# Substitutions in a minibinder against a DUF4177 protein

The target is a DUF4177 domain-containing protein from Eubacteriales.

Target sequence: MYEYKYVNLLSDGVAAAKFQEHRAIIDQHAAQGWRYAGCIPTHISGSGVLCNLDLIFEREKEEFCHD

Starting binder sequence: SEKSMLRAFMLKYALEAIEYSIEKAKELGNLEAAEFVKEEGSIILDLFEYQLEQAKEDEELKKAAENAINNMKILLEIAEEVIEELKKNQ

Folding the sequences together gives this model.
């Protein structure tokens, strides 16, 4: 069973995404057991600008042995 | 596996979002938007390449990632042409 985490890469408005930040974010999450699964654009402005890009991470859930 | 299908879908969806963004910037004649979508597409292209590297022996995901990479490179060429055209109009 998997759990998911979403990280917004692009902020609102015209804030530019940085190439180095997306790789660093992926590497940091991998070090904590999160595997990169893909990205989802979640908002496109009326001007055609991608305002939000979410990075999707997944990790296997650990079940508790004790109820 | 099931994660292969989800990952392949996300590749296609992101590619289509950039295509739509380029078309919209061109329709509106918006140079700033065209320049920004080219930068965003370049980031997403790098994410596609990372995902191809992750695919390893998952042939379905590899093919989907390779296709998305090739199509994004074409879209980025189109975005550059839109930028150049808009710059000529001031």
């Amino acid at each position: 069973m998997y759990e998911y985490k979403y990280v917004n890469l692009l902020s609102d408005g015209v804030a530019a995404a940085k190439f180095q930040e997306h790789r660093a974010i992926i590497d940091q999450h991998a070090a904590q057991g999160w595997r990169y699964a893909g990205c989802i654009p979640t908002h496109i402005s009326g001007s055609g600008v991608l305002c939000n890009l979410d990075l999707i991470f997944e990790r296997e859930k650990e079940e508790f042995c004790h109820d | 596996s099931e994660k292969s299908m989800l990952r392949a879908f996300m590749l296609k969806y992101a590619l289509e979002a950039i295509e739509y963004s380029i078309e919209k910037a061109k329709e509106l004649g918006n140079l700033e938007a065209a320049e920004f979508v080219k930068e965003e597409g370049s980031i997403i292209l790098d994410l596609f390449e990372y995902q191809l590297e992750q695919a390893k022996e998952d042939e379905e995901l590899k093919k989907a990632a390779e296709n998305a990479i090739n199509n994004m490179k074409i879209l980025l060429e189109i975005a550059e042409e839109v930028i150049e055209e808009l710059k000529k109009n001031q």

Every structure and every change in binding described here comes from prediction, not measurement.

## Design 1: L47I and Q54K

Binder Leu47 rests against target His22, Tyr36, Cys39 and Leu55, while binder Gln54 hydrogen-bonds to target Arg35 and the Tyr36 backbone. Replacing both is predicted to weaken binding greatly, so the start remains the working design. The binder cannot be placed reliably, leaving no contacts to show which substitution is responsible.

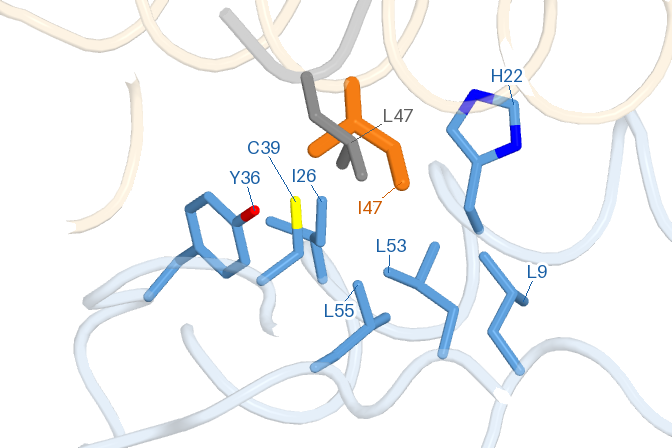
L47I, with the old side chain gray and the new one orange, among target His22, Tyr36, Cys39 and Leu55 in blue. Each close-up shows one of several predicted models, with close polar atoms joined by dashes; the discussion ignores those that don't recur across predictions.

## Design 2: R7F, L28I and D46K

Binder Arg7 forms a salt bridge with target Glu58, and binder Leu28 touches target Ser47. Binder Asp46 hydrogen-bonds to target His22 and pairs with target Arg23. This design ranks far worse and is dropped. Its placement is uncertain, but removing two salt bridges and putting lysine near an arginine are plausible causes.

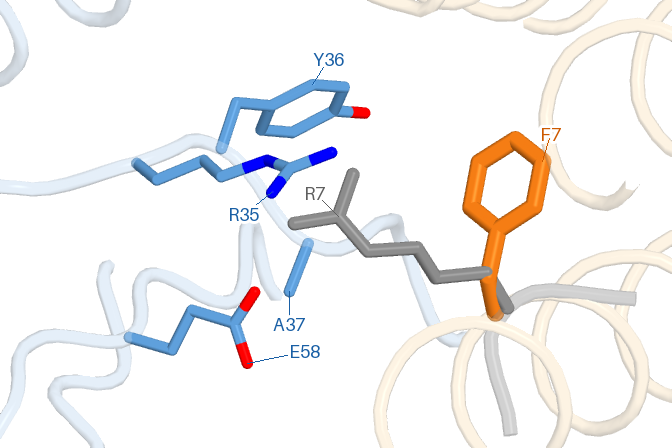
R7F beside target Arg35, Ala37 and Glu58.

## Design 3: E32L

Binder Glu32, on the second helix, makes no lasting contact with the target. The substitution is predicted to be neutral and is not kept. Leucine makes no lasting contact either, which probably explains the indifference.

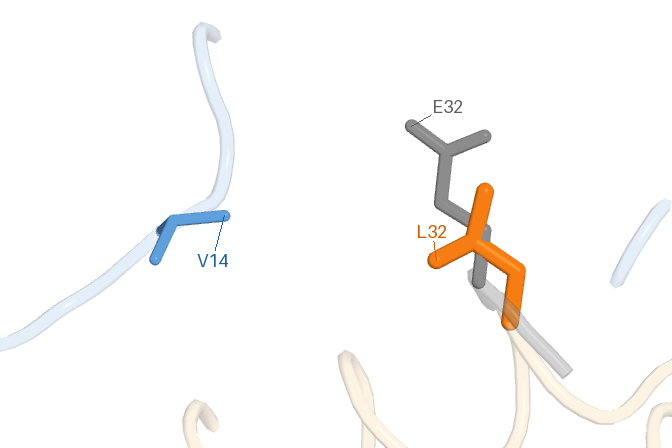
E32L with target Val14.

## Design 4: K3R

Binder Lys3, on the first helix, sits near target Arg35, another positive charge. Arginine is predicted to strengthen binding and enters the working design. It lies against target Tyr2, hydrogen-bonds to it and forms a salt bridge with target Glu58. Its broad guanidinium group probably engages both partners more readily than lysine's single amine can.

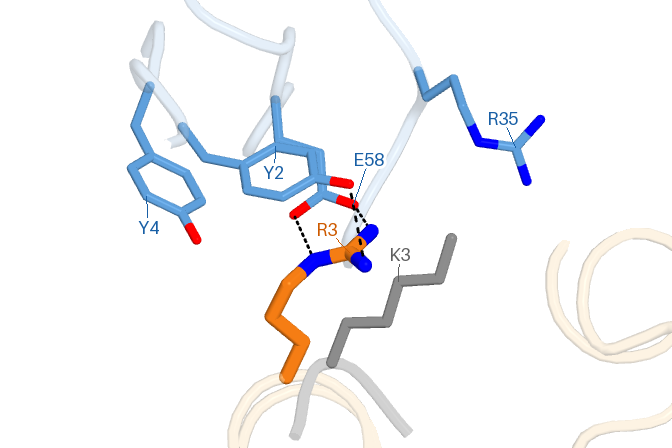
K3R near target Tyr2, Arg35 and Glu58.

## Design 5: A14G and L47Y

Binder Ala14 touches target Pro41, and binder Leu47 occupies the pocket around target Tyr36 and Leu55. The pair is predicted to be strongly deleterious and is discarded. No dependable complex emerges. Tyrosine may overfill the pocket, and glycine may loosen the first helix.

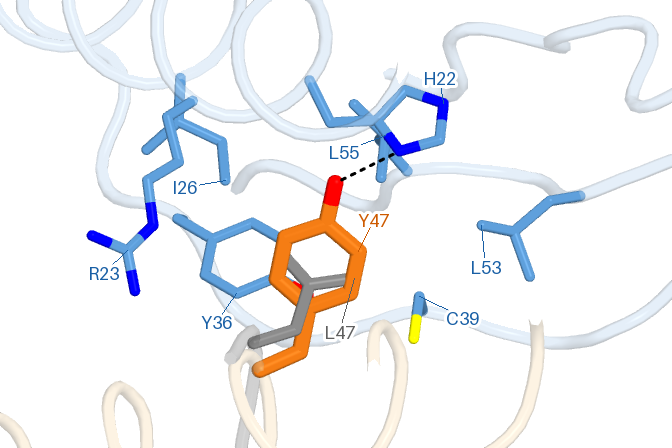
L47Y among target His22, Tyr36, Cys39 and Leu55.

## Design 6: A25S, I44V and L47M

Binder Ala25 grazes target Ser47, binder Ile44 contacts target Leu53, and binder Leu47 sits in its pocket. The combination ranks far worse, leaving the working design unchanged. On the binder, Ser25 behaves like alanine, the shorter Val44 loses its contact, and Met47 trades target Tyr36 for target Leu53. Poorer hydrophobic packing at 44, 47 or both is the likely cost.

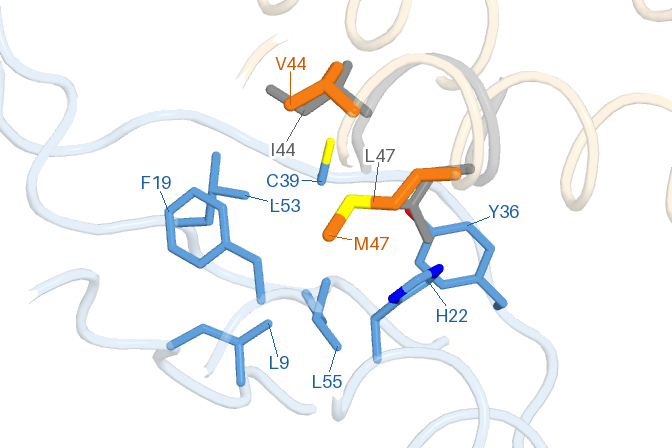
L47M and I44V with target His22, Tyr36, Leu53 and Leu55.

## Design 7: R3F

Binder Arg3 engages target Tyr2 and Glu58. Phenylalanine is expected to hurt, so arginine stays. The ring still touches Tyr2 but offers neither the hydrogen bond nor the salt bridge, suggesting that arginine's value lies in its polar interactions.

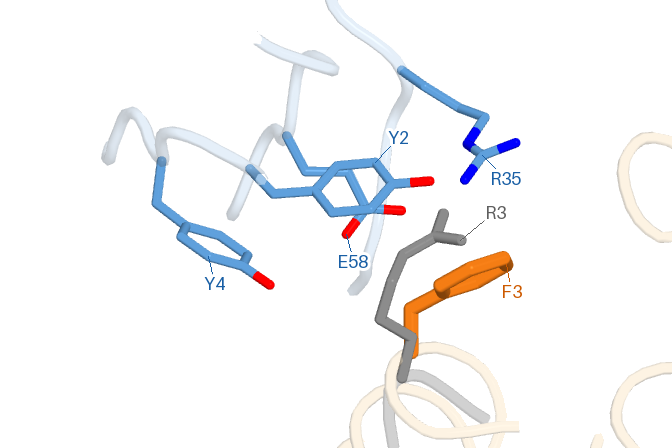
R3F near target Tyr2, Tyr4 and Glu58.

## Design 8: A25V, F36K and E40Q

Binder Ala25 skims target Ser47, binder Phe36 leans on target Val49, and binder Glu40 hydrogen-bonds to the backbone of target Leu50. The three substitutions are together predicted to be beneficial and are carried forward.

Binder Gln40 keeps the hydrogen bond and also touches target Leu10. Binder Lys36 still meets Val49, now joined by binder Val37, while binder Val25 only brushes the target. A neutral amide may be easier to bury among leucines than a carboxylate, though no single substitution can take the credit.

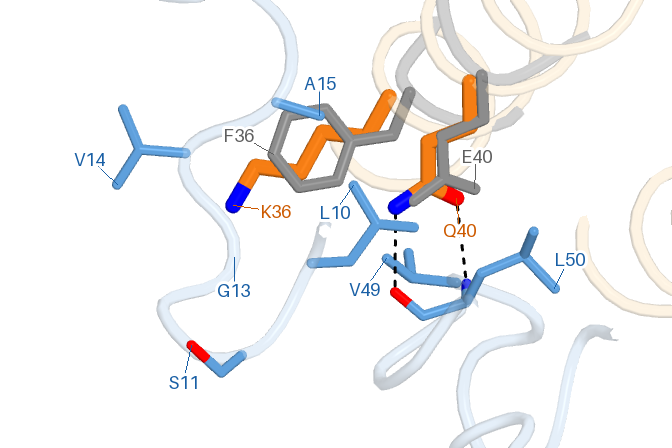
E40Q and F36K with target Leu10, Val49 and Leu50.

## Design 9: A14T, S21Q and L47G

Binder Ala14 meets target Pro41, binder Ser21 hydrogen-bonds to the backbone of target Gly48, and binder Leu47 fills the pocket. The design is predicted to weaken binding sharply and is set aside. Binder Thr14 gains a hydrogen bond to the target Cys39 backbone, and binder Gln21 adds packing, but binder Gly47 hardly reaches the pocket walls. The resulting cavity probably outweighs those gains.

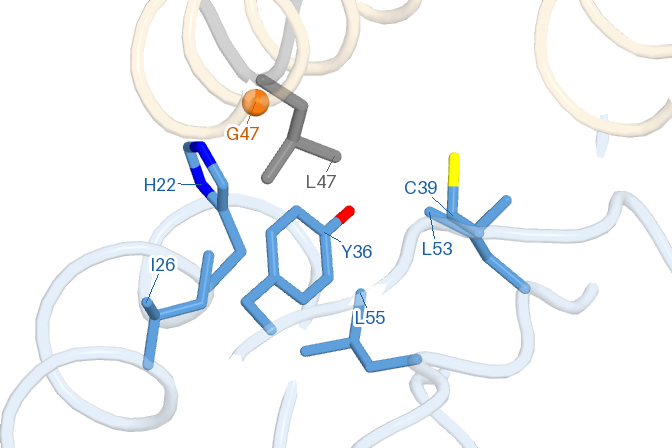
L47G among target His22, Tyr36, Cys39 and Leu55.

## Design 10: M10R and E32K

Binder Met10 lies across target Ala37, Gly38, Ile40 and Ile56, while binder Glu32 has no stable partner. This pair ranks better, and both join the working design.

Binder Arg10 still contacts both isoleucines and hydrogen-bonds to the Ala37 backbone, as binder Gln51 loses its own bond there. Arginine plausibly suits the site because its hydrocarbon stem can pack while its tip bonds. Binder Lys32 stays off the interface, but a contribution from its charge cannot be excluded.

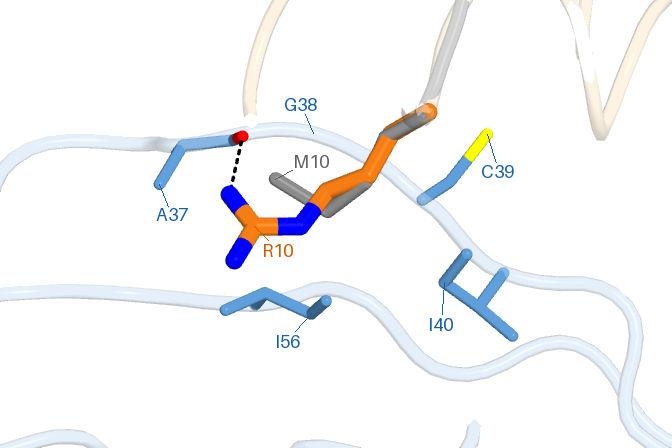
M10R beside target Ala37, Ile40 and Ile56.

## Design 11: R3G, N30F and K36E

Binder Arg3 holds target Tyr2 and Glu58, binder Asn30 lies in a loop without steady contact, and binder Lys36 touches target Val49. The set is predicted to be deleterious and is not adopted. On the binder, Gly3 loses both partners, Phe30 finds none, and Glu36 keeps its contact. Losing arginine is the simplest explanation, consistent with R3F, although the charge reversal may also matter.

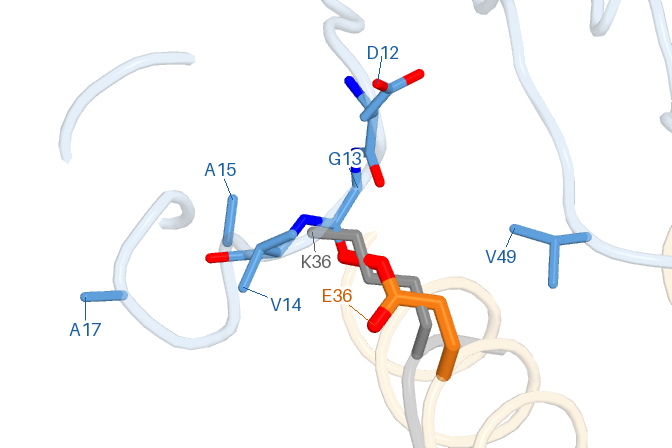
K36E near target Asp12, Ala15 and Val49.

## Design 12: L6A, R7K and L15V

Binder Leu6 and Leu15 have no regular target contacts. Binder Arg7 touches target Ala37, pairs with target Glu58 and now also hydrogen-bonds to the target Tyr36 backbone. The design ranks about the same and is not kept. Lysine loses the backbone bond but preserves the salt bridge, apparently the more useful feature. The two smaller residues remain out of contact.

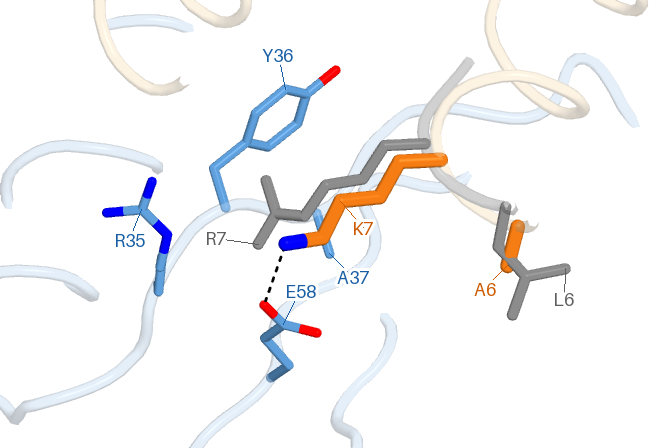
R7K and L6A with target Tyr36, Ala37 and Glu58.

## Design 13: E39T and Q54L

Binder Glu39 lacks a consistent partner, while binder Gln54 hydrogen-bonds to target Arg35 and Tyr36. The predicted effect is neutral, and the working design stands. Binder Thr39 stays unengaged, and binder Leu54 exchanges the hydrogen bonds for packing against Tyr36. That packing, with a new hydrogen bond from binder Tyr50 to target Asp27, may offset the losses.

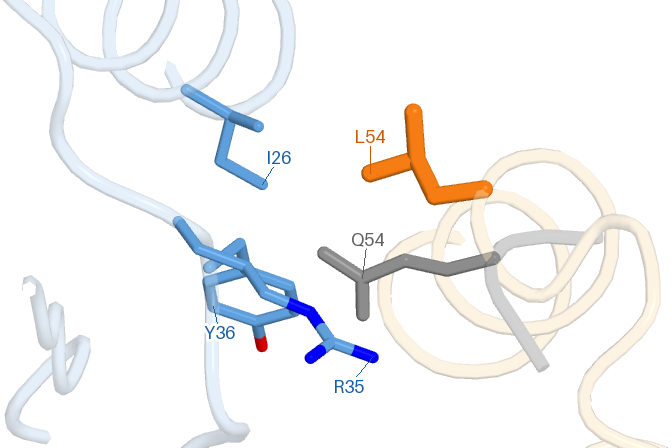
Q54L beside target Ile26, Arg35 and Tyr36.

## Design 14: R7K

Binder Arg7, which contacts target Tyr36, Ala37 and Glu58, changes alone here. Lysine is expected neither to help nor to hurt, and arginine is retained. Again the salt bridge survives without the backbone hydrogen bond, suggesting that either positive side chain serves.

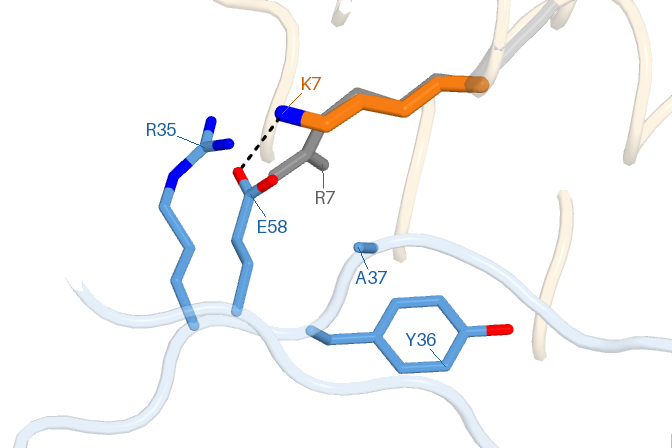
R7K near target Arg35, Tyr36 and Glu58.

## Design 15: R7L, K24M and D46Q

Binder Arg7 and Asp46 form salt bridges with target Glu58 and Arg23, respectively, and binder Lys24 touches target Gly48. Predicted binding weakens greatly, so none of these substitutions is kept.

All three new residues still contact the target, and binder Gln46 even retains the hydrogen bond to target His22. However, both salt bridges vanish, and binder Arg3 slips from target Tyr2. As in design 2, lost charge pairing is a likely cause, though the two bridges cannot be weighed separately.

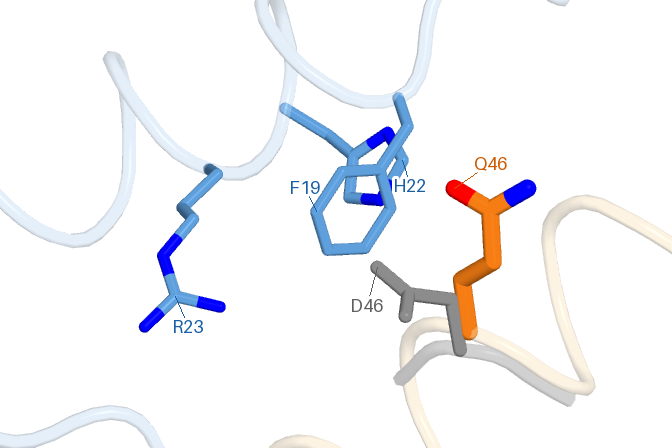
D46Q with target Phe19, His22 and Arg23.

## Design 16: S42Y and L47H

Binder Ser42 just reaches target Phe19, and binder Leu47 sits in the pocket. This design ranks worse and is dropped. Binder Tyr42 finds no lasting contact, while binder His47 stays in the pocket and hydrogen-bonds to target Tyr36. That bond may not repay the cost of burying a polar ring in largely hydrophobic surroundings.

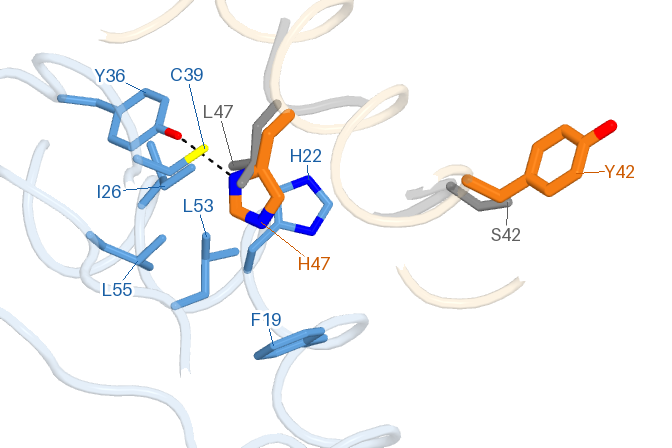
L47H and S42Y with target Phe19, His22, Tyr36 and Leu55.

## Design 17: N30D

Binder Asn30 is a loop residue with no steady partner. Aspartate is predicted to be neutral and is not adopted. It only grazes target Ser47, probably too lightly to matter.

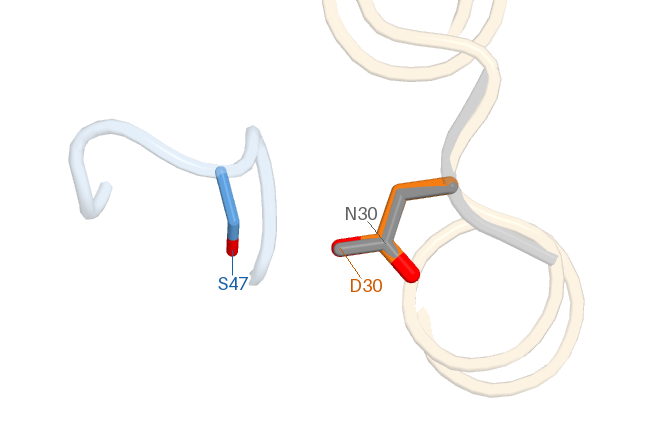
N30D near target Ser47.

## Design 18: R7K, Y13I and L15V

Binder Arg7 pairs with target Glu58, binder Tyr13 covers target Ile40 and Pro41, and binder Leu15 is out of contact. The ranking is essentially unchanged, and the working design stays. Lysine keeps the salt bridge, isoleucine touches only Ile40, and valine remains unengaged. An aromatic ring therefore seems dispensable at binder position 13.

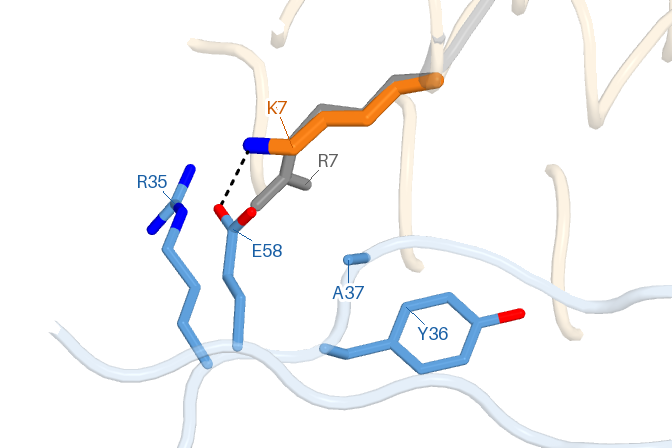
R7K beside target Arg35, Ala37 and Glu58.

## The best design

The best design carries K3R, M10R, A25V, E32K, F36K and E40Q, from designs 4, 8 and 10. It ranks far better than the start, and its interface is predicted with confidence.

Final binder sequence: SERSMLRAFRLKYALEAIEYSIEKVKELGNLKAAEKVKEQGSIILDLFEYQLEQAKEDEELKKAAENAINNMKILLEIAEEVIEELKKNQ

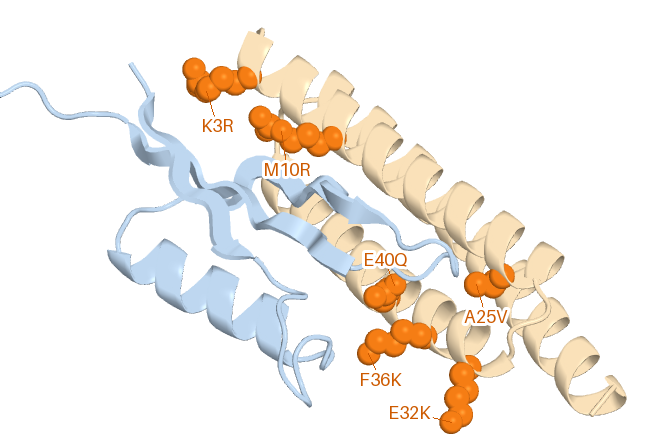
The final complex, with the target pale blue, the binder pale orange and the side chains that differ from the start as orange spheres.

## What this target wants from a binder

The predictions favor a hydrophobic center on the binder's second helix. Binder Leu47 fits among target His22, Tyr36, Cys39 and Leu55, flanked by binder Ile43, Ile44 and Tyr50. Every design that replaces this leucine ranks worse, although each also carries other substitutions.

Around that center, the predictions favor complementary charges on the binder: arginine at 3 for target Tyr2 and Glu58, arginine or lysine at 7 for Glu58, and aspartate at 46 for target Arg23. Side chains that both pack and hydrogen-bond to the target backbone, such as binder Arg10 and Gln40, appear in improved designs, though neither is tested alone.

Binder positions 6, 13, 15, 30, 32, 39 and 54 appear more tolerant. The predictions argue against emptying, crowding or adding polarity to the leucine pocket, and against giving up salt bridges for neutral contacts.